# Side-chain swaps in a nanobody against dihydroneopterin aldolase

The nanobody was modelled on a surface of 7,8-dihydroneopterin aldolase, from a Dehalococcoidia bacterium, where two helices and their adjoining loops present hydrophobic side chains among polar and charged ones. All structures were predicted, and each swap was judged from a model's assessment of the interface, without experimental measurement.

Target sequence: MNPSDKIVLEGMQFYGYHGVHAEERVLGQSFIVDIEIVLDLRPAGLSDDIGDTLSYSVVYAIVKGEVEGPSKSLLESLAEGIAQKVISNDIVVSTTVRVRKANPPIKGAVVSTVGIEIYRTKNCDY

Starting nanobody: QVQLQESGGGLVQPGGSLRLSCAASGTSSIIYGWGWYRQAPGKERELVASILIDGYIKYAESVEGRFTISRDNVKNTLYLQMNSLKPEDTAMYYCRDYLYRSWGQGTQVTVSS

Computed backbone of the complex, before any changes:
């Protein structure tokens, strides 16, 4: 049975140096990360034991470590790193990771943000 | 992927102290949260203490004030200082990480006269 319960962290902002352009890799910018994690929340709801869920403090630390860590050229690579750590938790069913650049370097464009969103599920279901 | 190895158990008299250690190894570079659990014969495994990377700490009521959980991020080691030990603390003690949810093999603590 696939649970529809989820953990949600939205609007996490960190300063990082990801990008293909020199100004991005030298000067850096703010990145906005949103994540949804599907798992059954009833066990933790009944036990009140942090070990029976994936703590959102742990999720925040994973995201912070990836965004503030070694720079990537592509947002896809950054998002993949986040997703793979989260999905490694054996009670996690799936995760959706969105990474956006707050001030995208698109000449002549008027956009609020640009970014990517990926969806990953536990491999042992395949 | 993380592997956990507990140590520091043993036989001790009531009122005594022990310090347990849990060493983490494997391909993981960071332990974001972990904790100590114990299981006495014929009983279910129960939480003893938890510690998260953000500084959150929780103790079971039965050990609060007597046990202290701590971590060394350089050595990737979790500790449990157990003071004022009682016969009721006799159990196999396990550590568990909260990302991969791996268990160690356990270390025996026996408190008896």
């Amino acid at each position: 049975m696939n649970p529809s319960d989820k953990i949600v962290l939205e609007g996490m902002q960190f300063y990082g140096y990801h990008g293909v352009h020199a100004e991005e890799r030298v000067l850096g910018q703010s990145f906005i990360v949103d994540i949804e994690i599907v798992l059954d929340l009833r066990p933790a709801g009944l036990s009140d034991d942090i070990g029976d869920t994936l703590s959102y403090s742990v999720v925040y630390a994973i995201v912070k470590g990836e965004v503030e860590g070694p720079s990537k050229s592509l947002l896809e690579s950054l998002a993949e790193g986040i997703a793979q750590k989260v999905i490694s938790n054996d009670i996690v069913v799936s995760t959706t990771v969105r990474v956006r650049k707050a001030n995208p370097p698109i000449k002549g464009a008027v956009v609020s943000t640009v970014g990517i969103e990926i969806y990953r599920t536990k491999n042992c279901d395949y | 992927q993380v592997q956990l190895q507990e140590s520091g158990g043993g036989l001790v008299q009531p009122g005594g102290s022990l310090r347990l250690s849990c060493a983490a190894s494997g391909t993981s570079s960071i332990i974001y949260g972990w904790g100590w659990y114990r299981q006495a014969p014929g009983k279910e495994r129960e939480l003893v203490a938890s510690i998260l990377i953000d500084g959150y700490i929780k103790y079971a009521e039965s050990v609060e004030g007597r046990f202290t959980i701590s971590r060394d991020n350089v050595k990737n080691t979790l500790y449990l200082q157990m003071n004022s030990l009682k016969p009721e603390d006799t159990a196999m003690y396990y550590c568990r990480d909260y990302l991969y949810r791996s268990w160690g093999q356990g270390t025996q603590v026996t408190v008896s006269s």

Residues are numbered sequentially along each chain, without an antibody numbering scheme. At the start, the nanobody's CDR1 lay against the helix carrying the target's Val58, Ala61 and Ile62. CDR2 reached Asp48, Ile50 and Ser57, the framework met Asp49, and CDR3 spanned Ile50, Gly51, Ile62 and Ser88 to Ile91. Each round altered the working design, the best nanobody so far, and was compared with it.

## Round 1: aspartate 54 to glutamate and tyrosine 98 to phenylalanine

Computed binding stayed about level, and neither swap was kept. In CDR2, the longer Glu54 still hydrogen-bonded to the target's Ser57 but no longer packed against it. In CDR3, Phe98 stayed on the target's Ile50 and Gly51, although its backbone hydrogen bond to Asn89 disappeared.

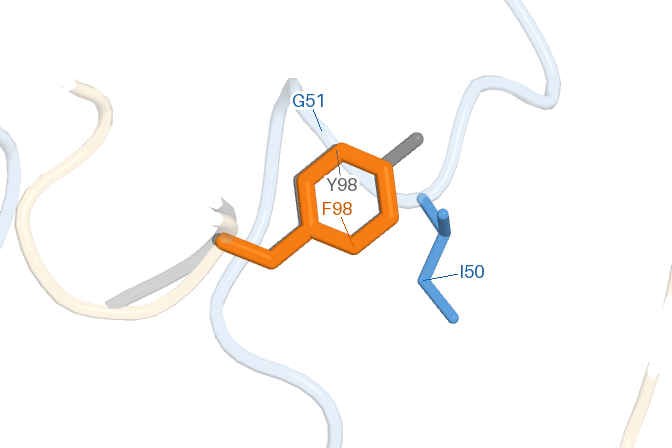
Tyrosine 98 to phenylalanine beside Ile50 and Gly51, with the old side chain gray, the new one orange and target residues blue. Throughout, dashed lines are the polar contacts of just the one model drawn; a bond that most other predictions lack is treated as absent in the text.

## Round 2: arginine 101 to leucine

This variant was a far poorer predicted binder. Arg101, in CDR3, had lain against the target's Asn89, Asp90 and Ile91, forming a salt bridge with Asp90. Leucine is shorter and uncharged, and losing that bridge probably helps explain why the variant could not be placed reliably.

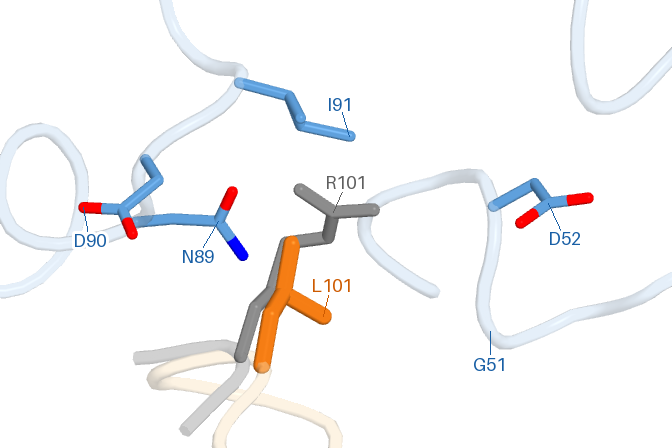
Arginine 101 to leucine near the target's Asn89, Asp90 and Ile91.

## Round 3: tyrosine 98 to phenylalanine

Made alone, this swap was predicted to stabilize the complex, and it entered the working design. The ring still rested on the target's Ile50 and Gly51, and the backbone bond to Asn89 survived. Shedding the hydroxyl may have suited this nonpolar spot. By implication, Glu54 had offset the benefit in round 1.

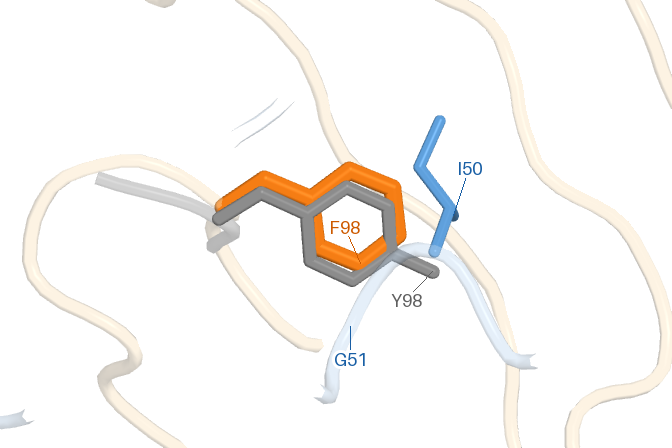
Tyrosine 98 to phenylalanine against the target's Ile50 and Gly51.

## Round 4: leucine 52 to tryptophan and tyrosine 100 to serine

Computed binding fell sharply, and no dependable pose emerged. Leu52 in CDR2 had touched the target's Ile50, and Tyr100 in CDR3 had covered Ser88. Tryptophan may have crowded the former site, or serine left the latter bare.

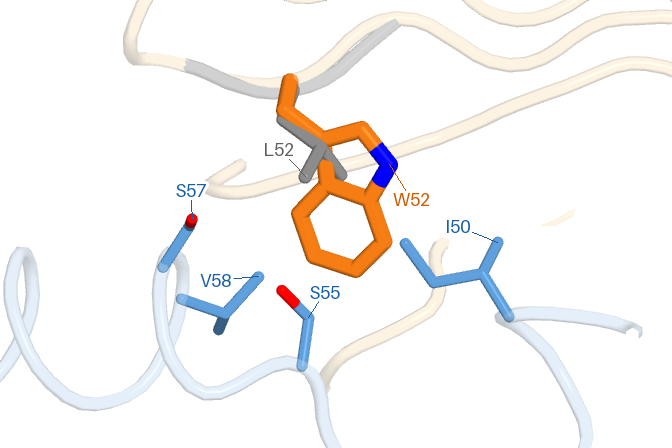
Leucine 52 to tryptophan, overlaid on the earlier pose, near the target's Ile50, Ser55, Ser57 and Val58.

## Round 5: serine 28 to aspartate, isoleucine 53 to methionine and tyrosine 56 to isoleucine

The variant scored above the working design and replaced it. In CDR1, Asp28 came just within reach of the target's Lys85, where serine had made no lasting contact. In CDR2, the longer Met53 settled on the target's Ala61, which isoleucine had only grazed, while position 56 remained without a steady partner.

The gain came despite the loss of the hydrogen bonds from the nanobody's Asp54 to Ser57 and Phe98 to Asn89, and of its Lys58 salt bridge to Asp48. Better packing or charge pairing may have compensated, but no swap was tested alone.

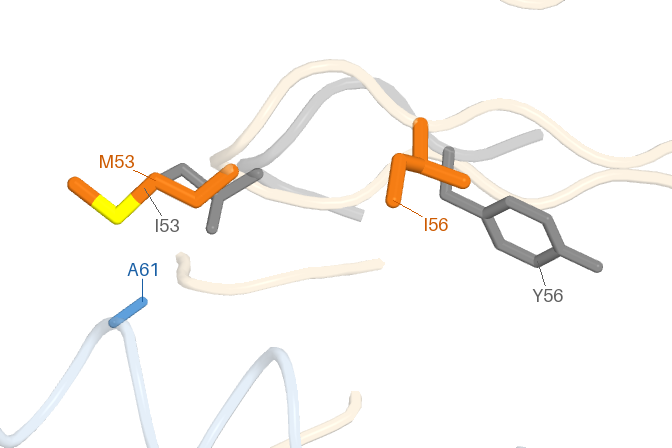
Isoleucine 53 to methionine and tyrosine 56 to isoleucine, with the target's Ala61.

## Round 6: leucine 52 to methionine and aspartate 54 to glutamine

This pair was predicted to bind more tightly and was carried forward. Met52 preserved the nonpolar contact with the target's Ile50. Whereas Asp54 now only brushed the target's Ser57, Gln54 packed against it and hydrogen-bonded to its backbone. The longer, neutral amide plausibly fitted better, though methionine may also have contributed.

In this model the nanobody's Asp28 formed a salt bridge with Lys85, Tyr32 hydrogen-bonded to the same lysine, and Arg101 bonded to the backbone of Gly51.

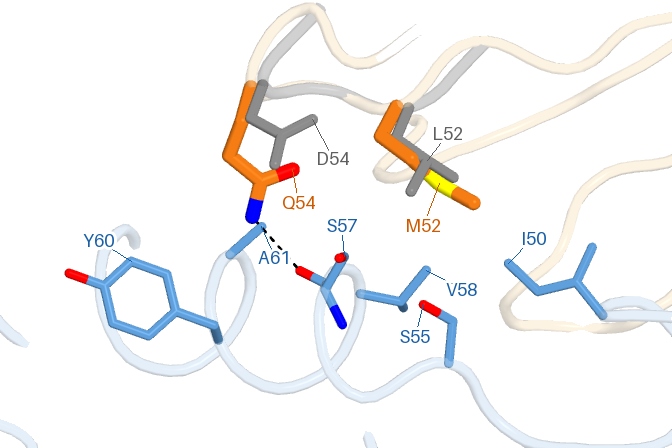
Leucine 52 to methionine and aspartate 54 to glutamine around the target's Ile50 and Ser57.

## Round 7: isoleucine 30 to threonine, tyrosine 32 to leucine and leucine 99 to histidine

The swaps were predicted to destabilize the complex severely. In CDR1, Leu32 retained tyrosine's packing on the target's Val58, Ala61 and Ile62 but lost Lys85. Thr30 gave up a marginal contact with that lysine, and the Asp28 salt bridge broke. In CDR3, His99 kept leucine's contacts and added hydrogen bonds to the target's Ser88 and the Lys85 backbone. These apparently could not offset CDR1's lost hold on Lys85, or the cost of a polar ring against Val58 and Ile62.

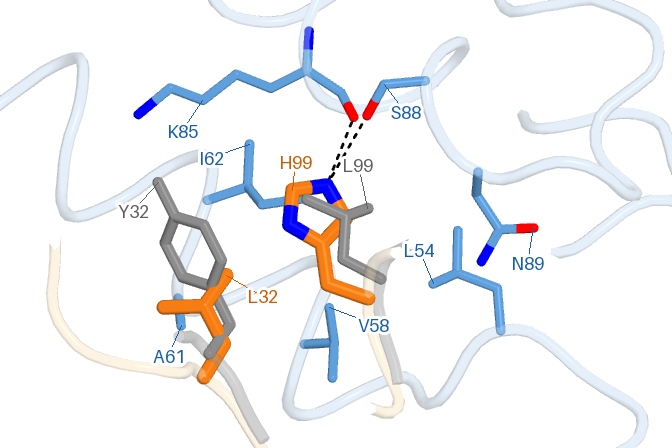
Leucine 99 to histidine and tyrosine 32 to leucine among the target's Val58, Ile62, Lys85 and Ser88.

## Round 8: arginine 101 to alanine

Computed binding went down steeply. Alanine made no lasting contact, forfeiting arginine's links to the target's Gly51, Asp90 and Ile91. A new hydrogen bond from the framework's Tyr37 to the Gly51 backbone did not make up for them. As with leucine, the result pointed to a need for a long, positive side chain.

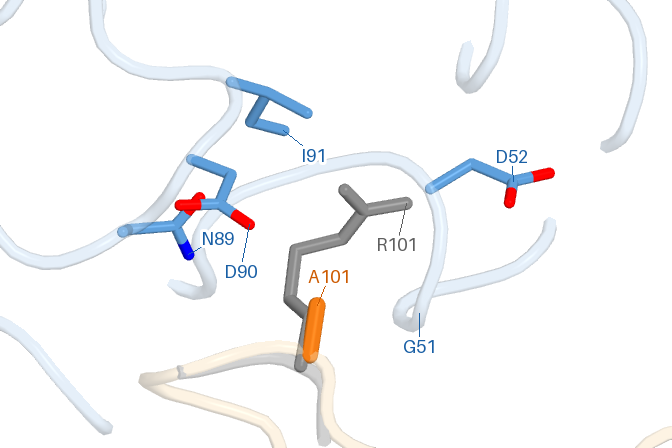
Arginine 101 to alanine near the target's Gly51, Asp90 and Ile91.

## Round 9: isoleucine 30 to tyrosine and arginine 101 to isoleucine

The variant scored far below the working design. Its pose was uncertain, leaving unclear what a larger ring did near the target's Lys85. Ile101 could not pair with the target's Asp90, which may have been sufficient cause.

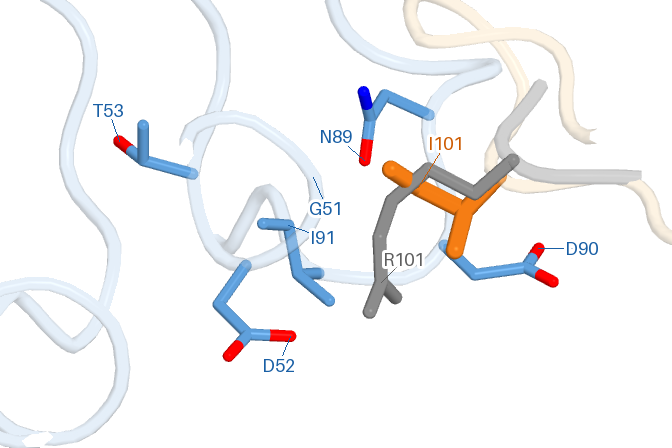
Arginine 101 to isoleucine near the target's Gly51, Asp90 and Ile91.

## Round 10: phenylalanine 98 to isoleucine and arginine 101 to asparagine

Predicted binding was much weaker, with no trustworthy placement. Ile98 removed the flat ring from the target's Ile50 and Gly51. Asn101 could still donate hydrogen bonds, but lacked the reach and charge that arginine had offered Asp90.

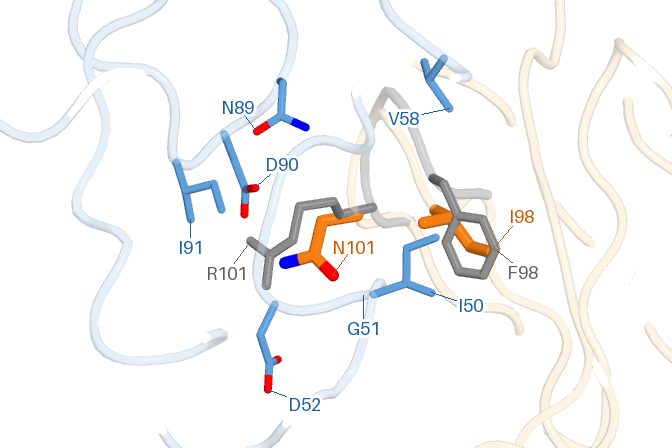
Arginine 101 to asparagine and phenylalanine 98 to isoleucine, overlaid on the earlier pose, near the target's Ile50, Gly51 and Asp90.

## Round 11: aspartate 28 to tyrosine, glutamine 54 to glutamate and arginine 101 to glycine

Together these made a much poorer predicted binder, without a convincing pose. They removed the charges that had paired with the target's Lys85 and Asp90. Glu54 also lacked the amide hydrogens that glutamine could offer the Ser57 backbone.

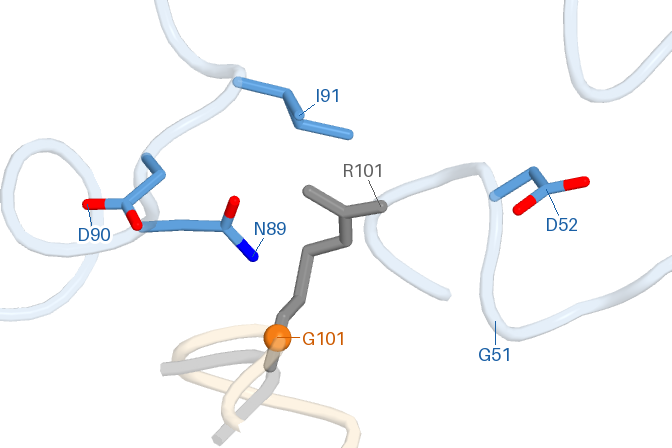
Arginine 101 to glycine near the target's Gly51, Asp90 and Ile91.

## Round 12: tyrosine 32 to phenylalanine, glycine 33 to tyrosine and arginine 101 to aspartate

Computed binding dropped heavily, and the pose was unresolved. Phe32 lacked a hydroxyl for the target's Lys85, and Tyr33 added bulk where glycine had just skimmed Val58. Asp101 may have repelled the target's Asp90.

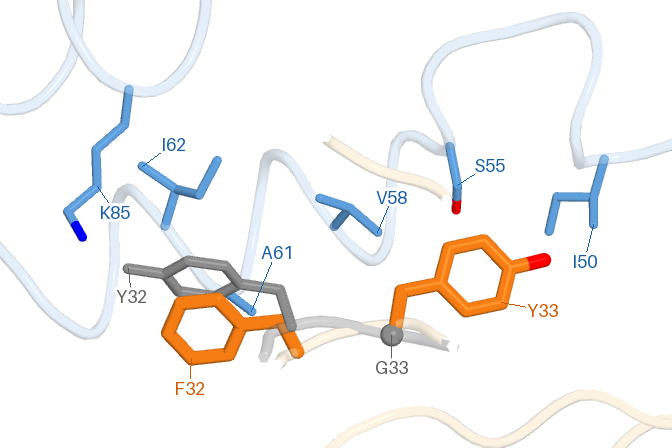
Tyrosine 32 to phenylalanine and glycine 33 to tyrosine, overlaid on the earlier pose, near the target's Val58, Ile62 and Lys85.

## Round 13: phenylalanine 98 to leucine and arginine 101 to valine

This nanobody was predicted to bind far more weakly and could not be positioned with confidence. Leu98 kept a nonpolar side chain for the target's Ile50, but Val101 offered no charge to Asp90. The loss of arginine obscured whether position 98 needed a ring.

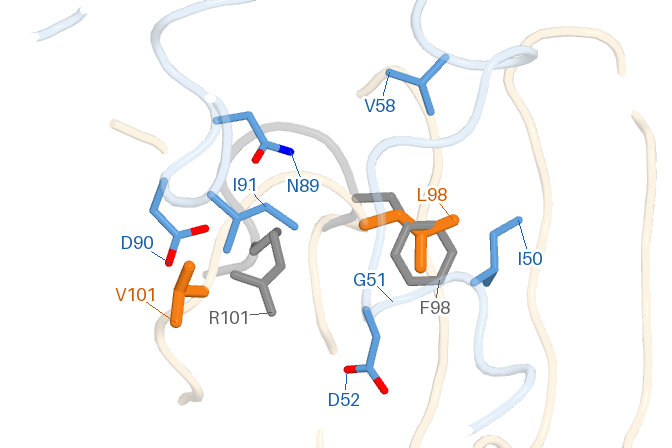
Arginine 101 to valine and phenylalanine 98 to leucine, overlaid on the earlier pose, near the target's Ile50, Gly51 and Asp90.

## Round 14: methionine 52 to glutamate, glutamine 54 to glutamate and phenylalanine 98 to tyrosine

A large fall in computed binding followed. Glu52 left the target's Ile50 to hydrogen-bond with Ser55 and Ser57, while Glu54 moved from Ser57 onto Tyr60. Tyr98 kept the ring's packing and regained the backbone bond to Asn89. The new bonds probably did not repay the lost hydrophobic contact and the added negative charge facing an acidic target loop.

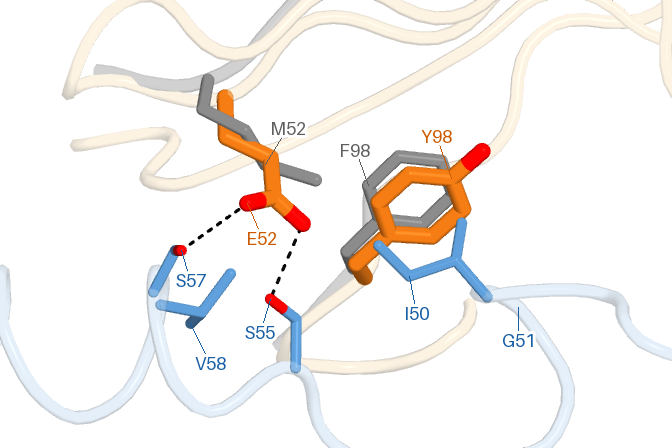
Phenylalanine 98 to tyrosine and methionine 52 to glutamate near the target's Ile50, Gly51, Ser55 and Ser57.

## Round 15: tyrosine 32 to phenylalanine and arginine 101 to leucine

The pair scored far below the working design and gave no reliable pose. Phe32 could not hydrogen-bond to the target's Lys85, but Leu101 alone had already caused a large predicted loss, so the hydroxyl's value remained unknown.

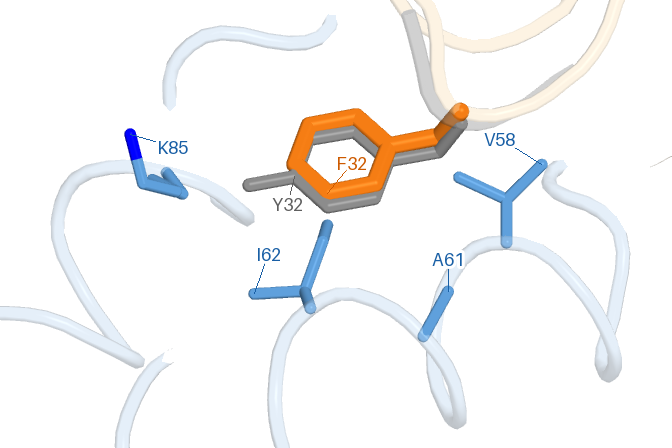
Tyrosine 32 to phenylalanine beside the target's Val58, Ala61, Ile62 and Lys85.

## Round 16: aspartate 28 to threonine and tyrosine 32 to tryptophan

These swaps were predicted to destabilize the complex greatly, and its arrangement became uncertain. Even with Arg101 intact, they removed the carboxylate and hydroxyl that had held the target's Lys85. Tryptophan may also have been too broad for the site beside Val58, Ala61 and Ile62.

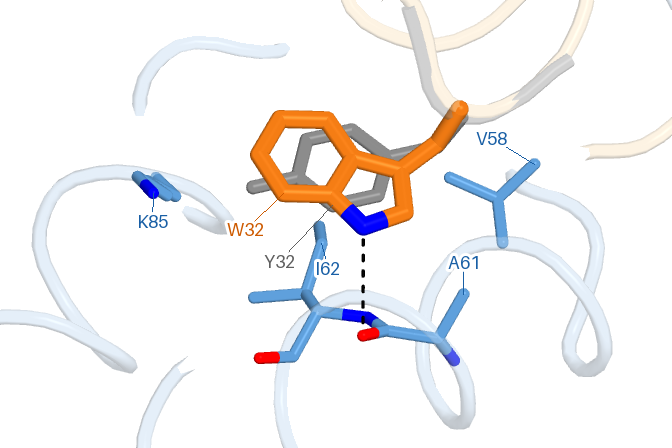
Tyrosine 32 to tryptophan beside the target's Val58, Ala61, Ile62 and Lys85.

## Round 17: leucine 99 to proline and tyrosine 100 to glutamate

The result was a far poorer predicted binder with no clear pose. Leu99 had packed against the target's Val58 and Ile62 and bonded through its backbone to Asn89. Proline, which has no backbone NH, may have distorted CDR3, while Glu100 replaced the ring over Ser88 with a charge.

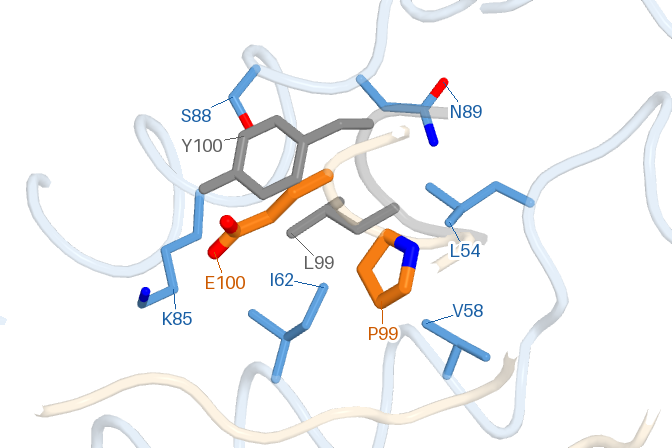
Leucine 99 to proline and tyrosine 100 to glutamate near the target's Val58, Ile62, Ser88 and Asn89.

## Round 18: tyrosine 32 to arginine and tyrosine 100 to serine

Computed binding went far down, leaving the pose in doubt. Arg32 brought a positive charge to a site formed by hydrophobic residues and the target's Lys85, probably a poor match for both. Ser100 also removed the ring covering Ser88.

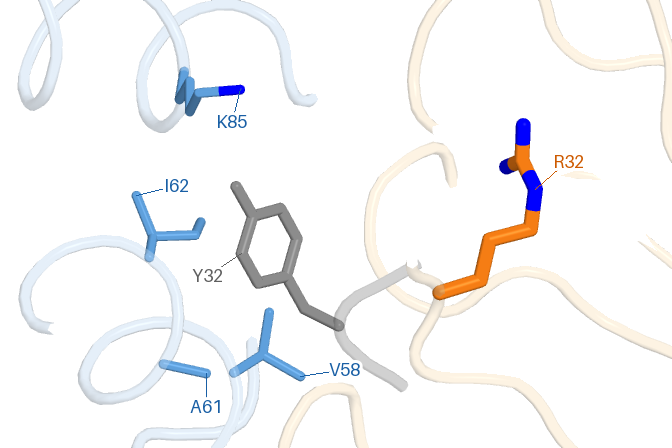
Tyrosine 32 to arginine beside the target's Val58, Ala61, Ile62 and Lys85.

## The resulting design and the target's preferences

The best nanobody was that of round 6, carrying Asp28, Met52, Met53, Gln54, Ile56 and Phe98. It was a far better predicted binder than the start, although its modelled interface was only moderately confident.

Final nanobody: QVQLQESGGGLVQPGGSLRLSCAASGTDSIIYGWGWYRQAPGKERELVASIMMQGIIKYAESVEGRFTISRDNVKNTLYLQMNSLKPEDTAMYYCRDFLYRSWGQGTQVTVSS

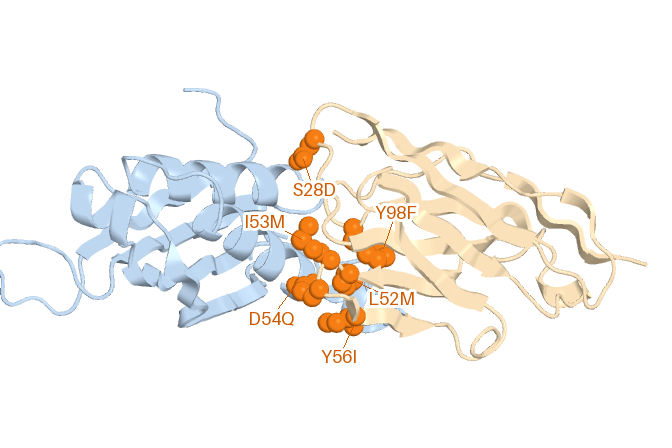
The final complex, with the target pale blue, the nanobody pale orange and the side chains changed from the start as orange spheres.

The predictions favored a hydrophobic core bordered by matched charges. The clearest preferences, each isolated by a single swap, were arginine at nanobody position 101, facing the target's Asp90, and phenylalanine over tyrosine at 98, against Ile50 and Gly51.

Evidence from combined swaps favored Tyr32 and Leu99 over the target's Val58 and Ile62, Asp28 and Tyr32 at Lys85, and a ring at position 100 over Ser88. In CDR2 it favored flexible nonpolar side chains at 52 and 53, for the target's Ile50 and Ala61, and a neutral amide at 54 for Ser57. The nanobody's Tyr37 and Arg96 hydrogen-bonded to the target's Asp49 and Gly51 respectively, but were never varied.

The predictions weighed against replacing Arg101 and, less directly, against loosening the hold on Lys85, putting glutamate at 52 or 54, or placing proline at 99. Extra hydrogen bonds did not rescue variants that gave up packing or a salt bridge.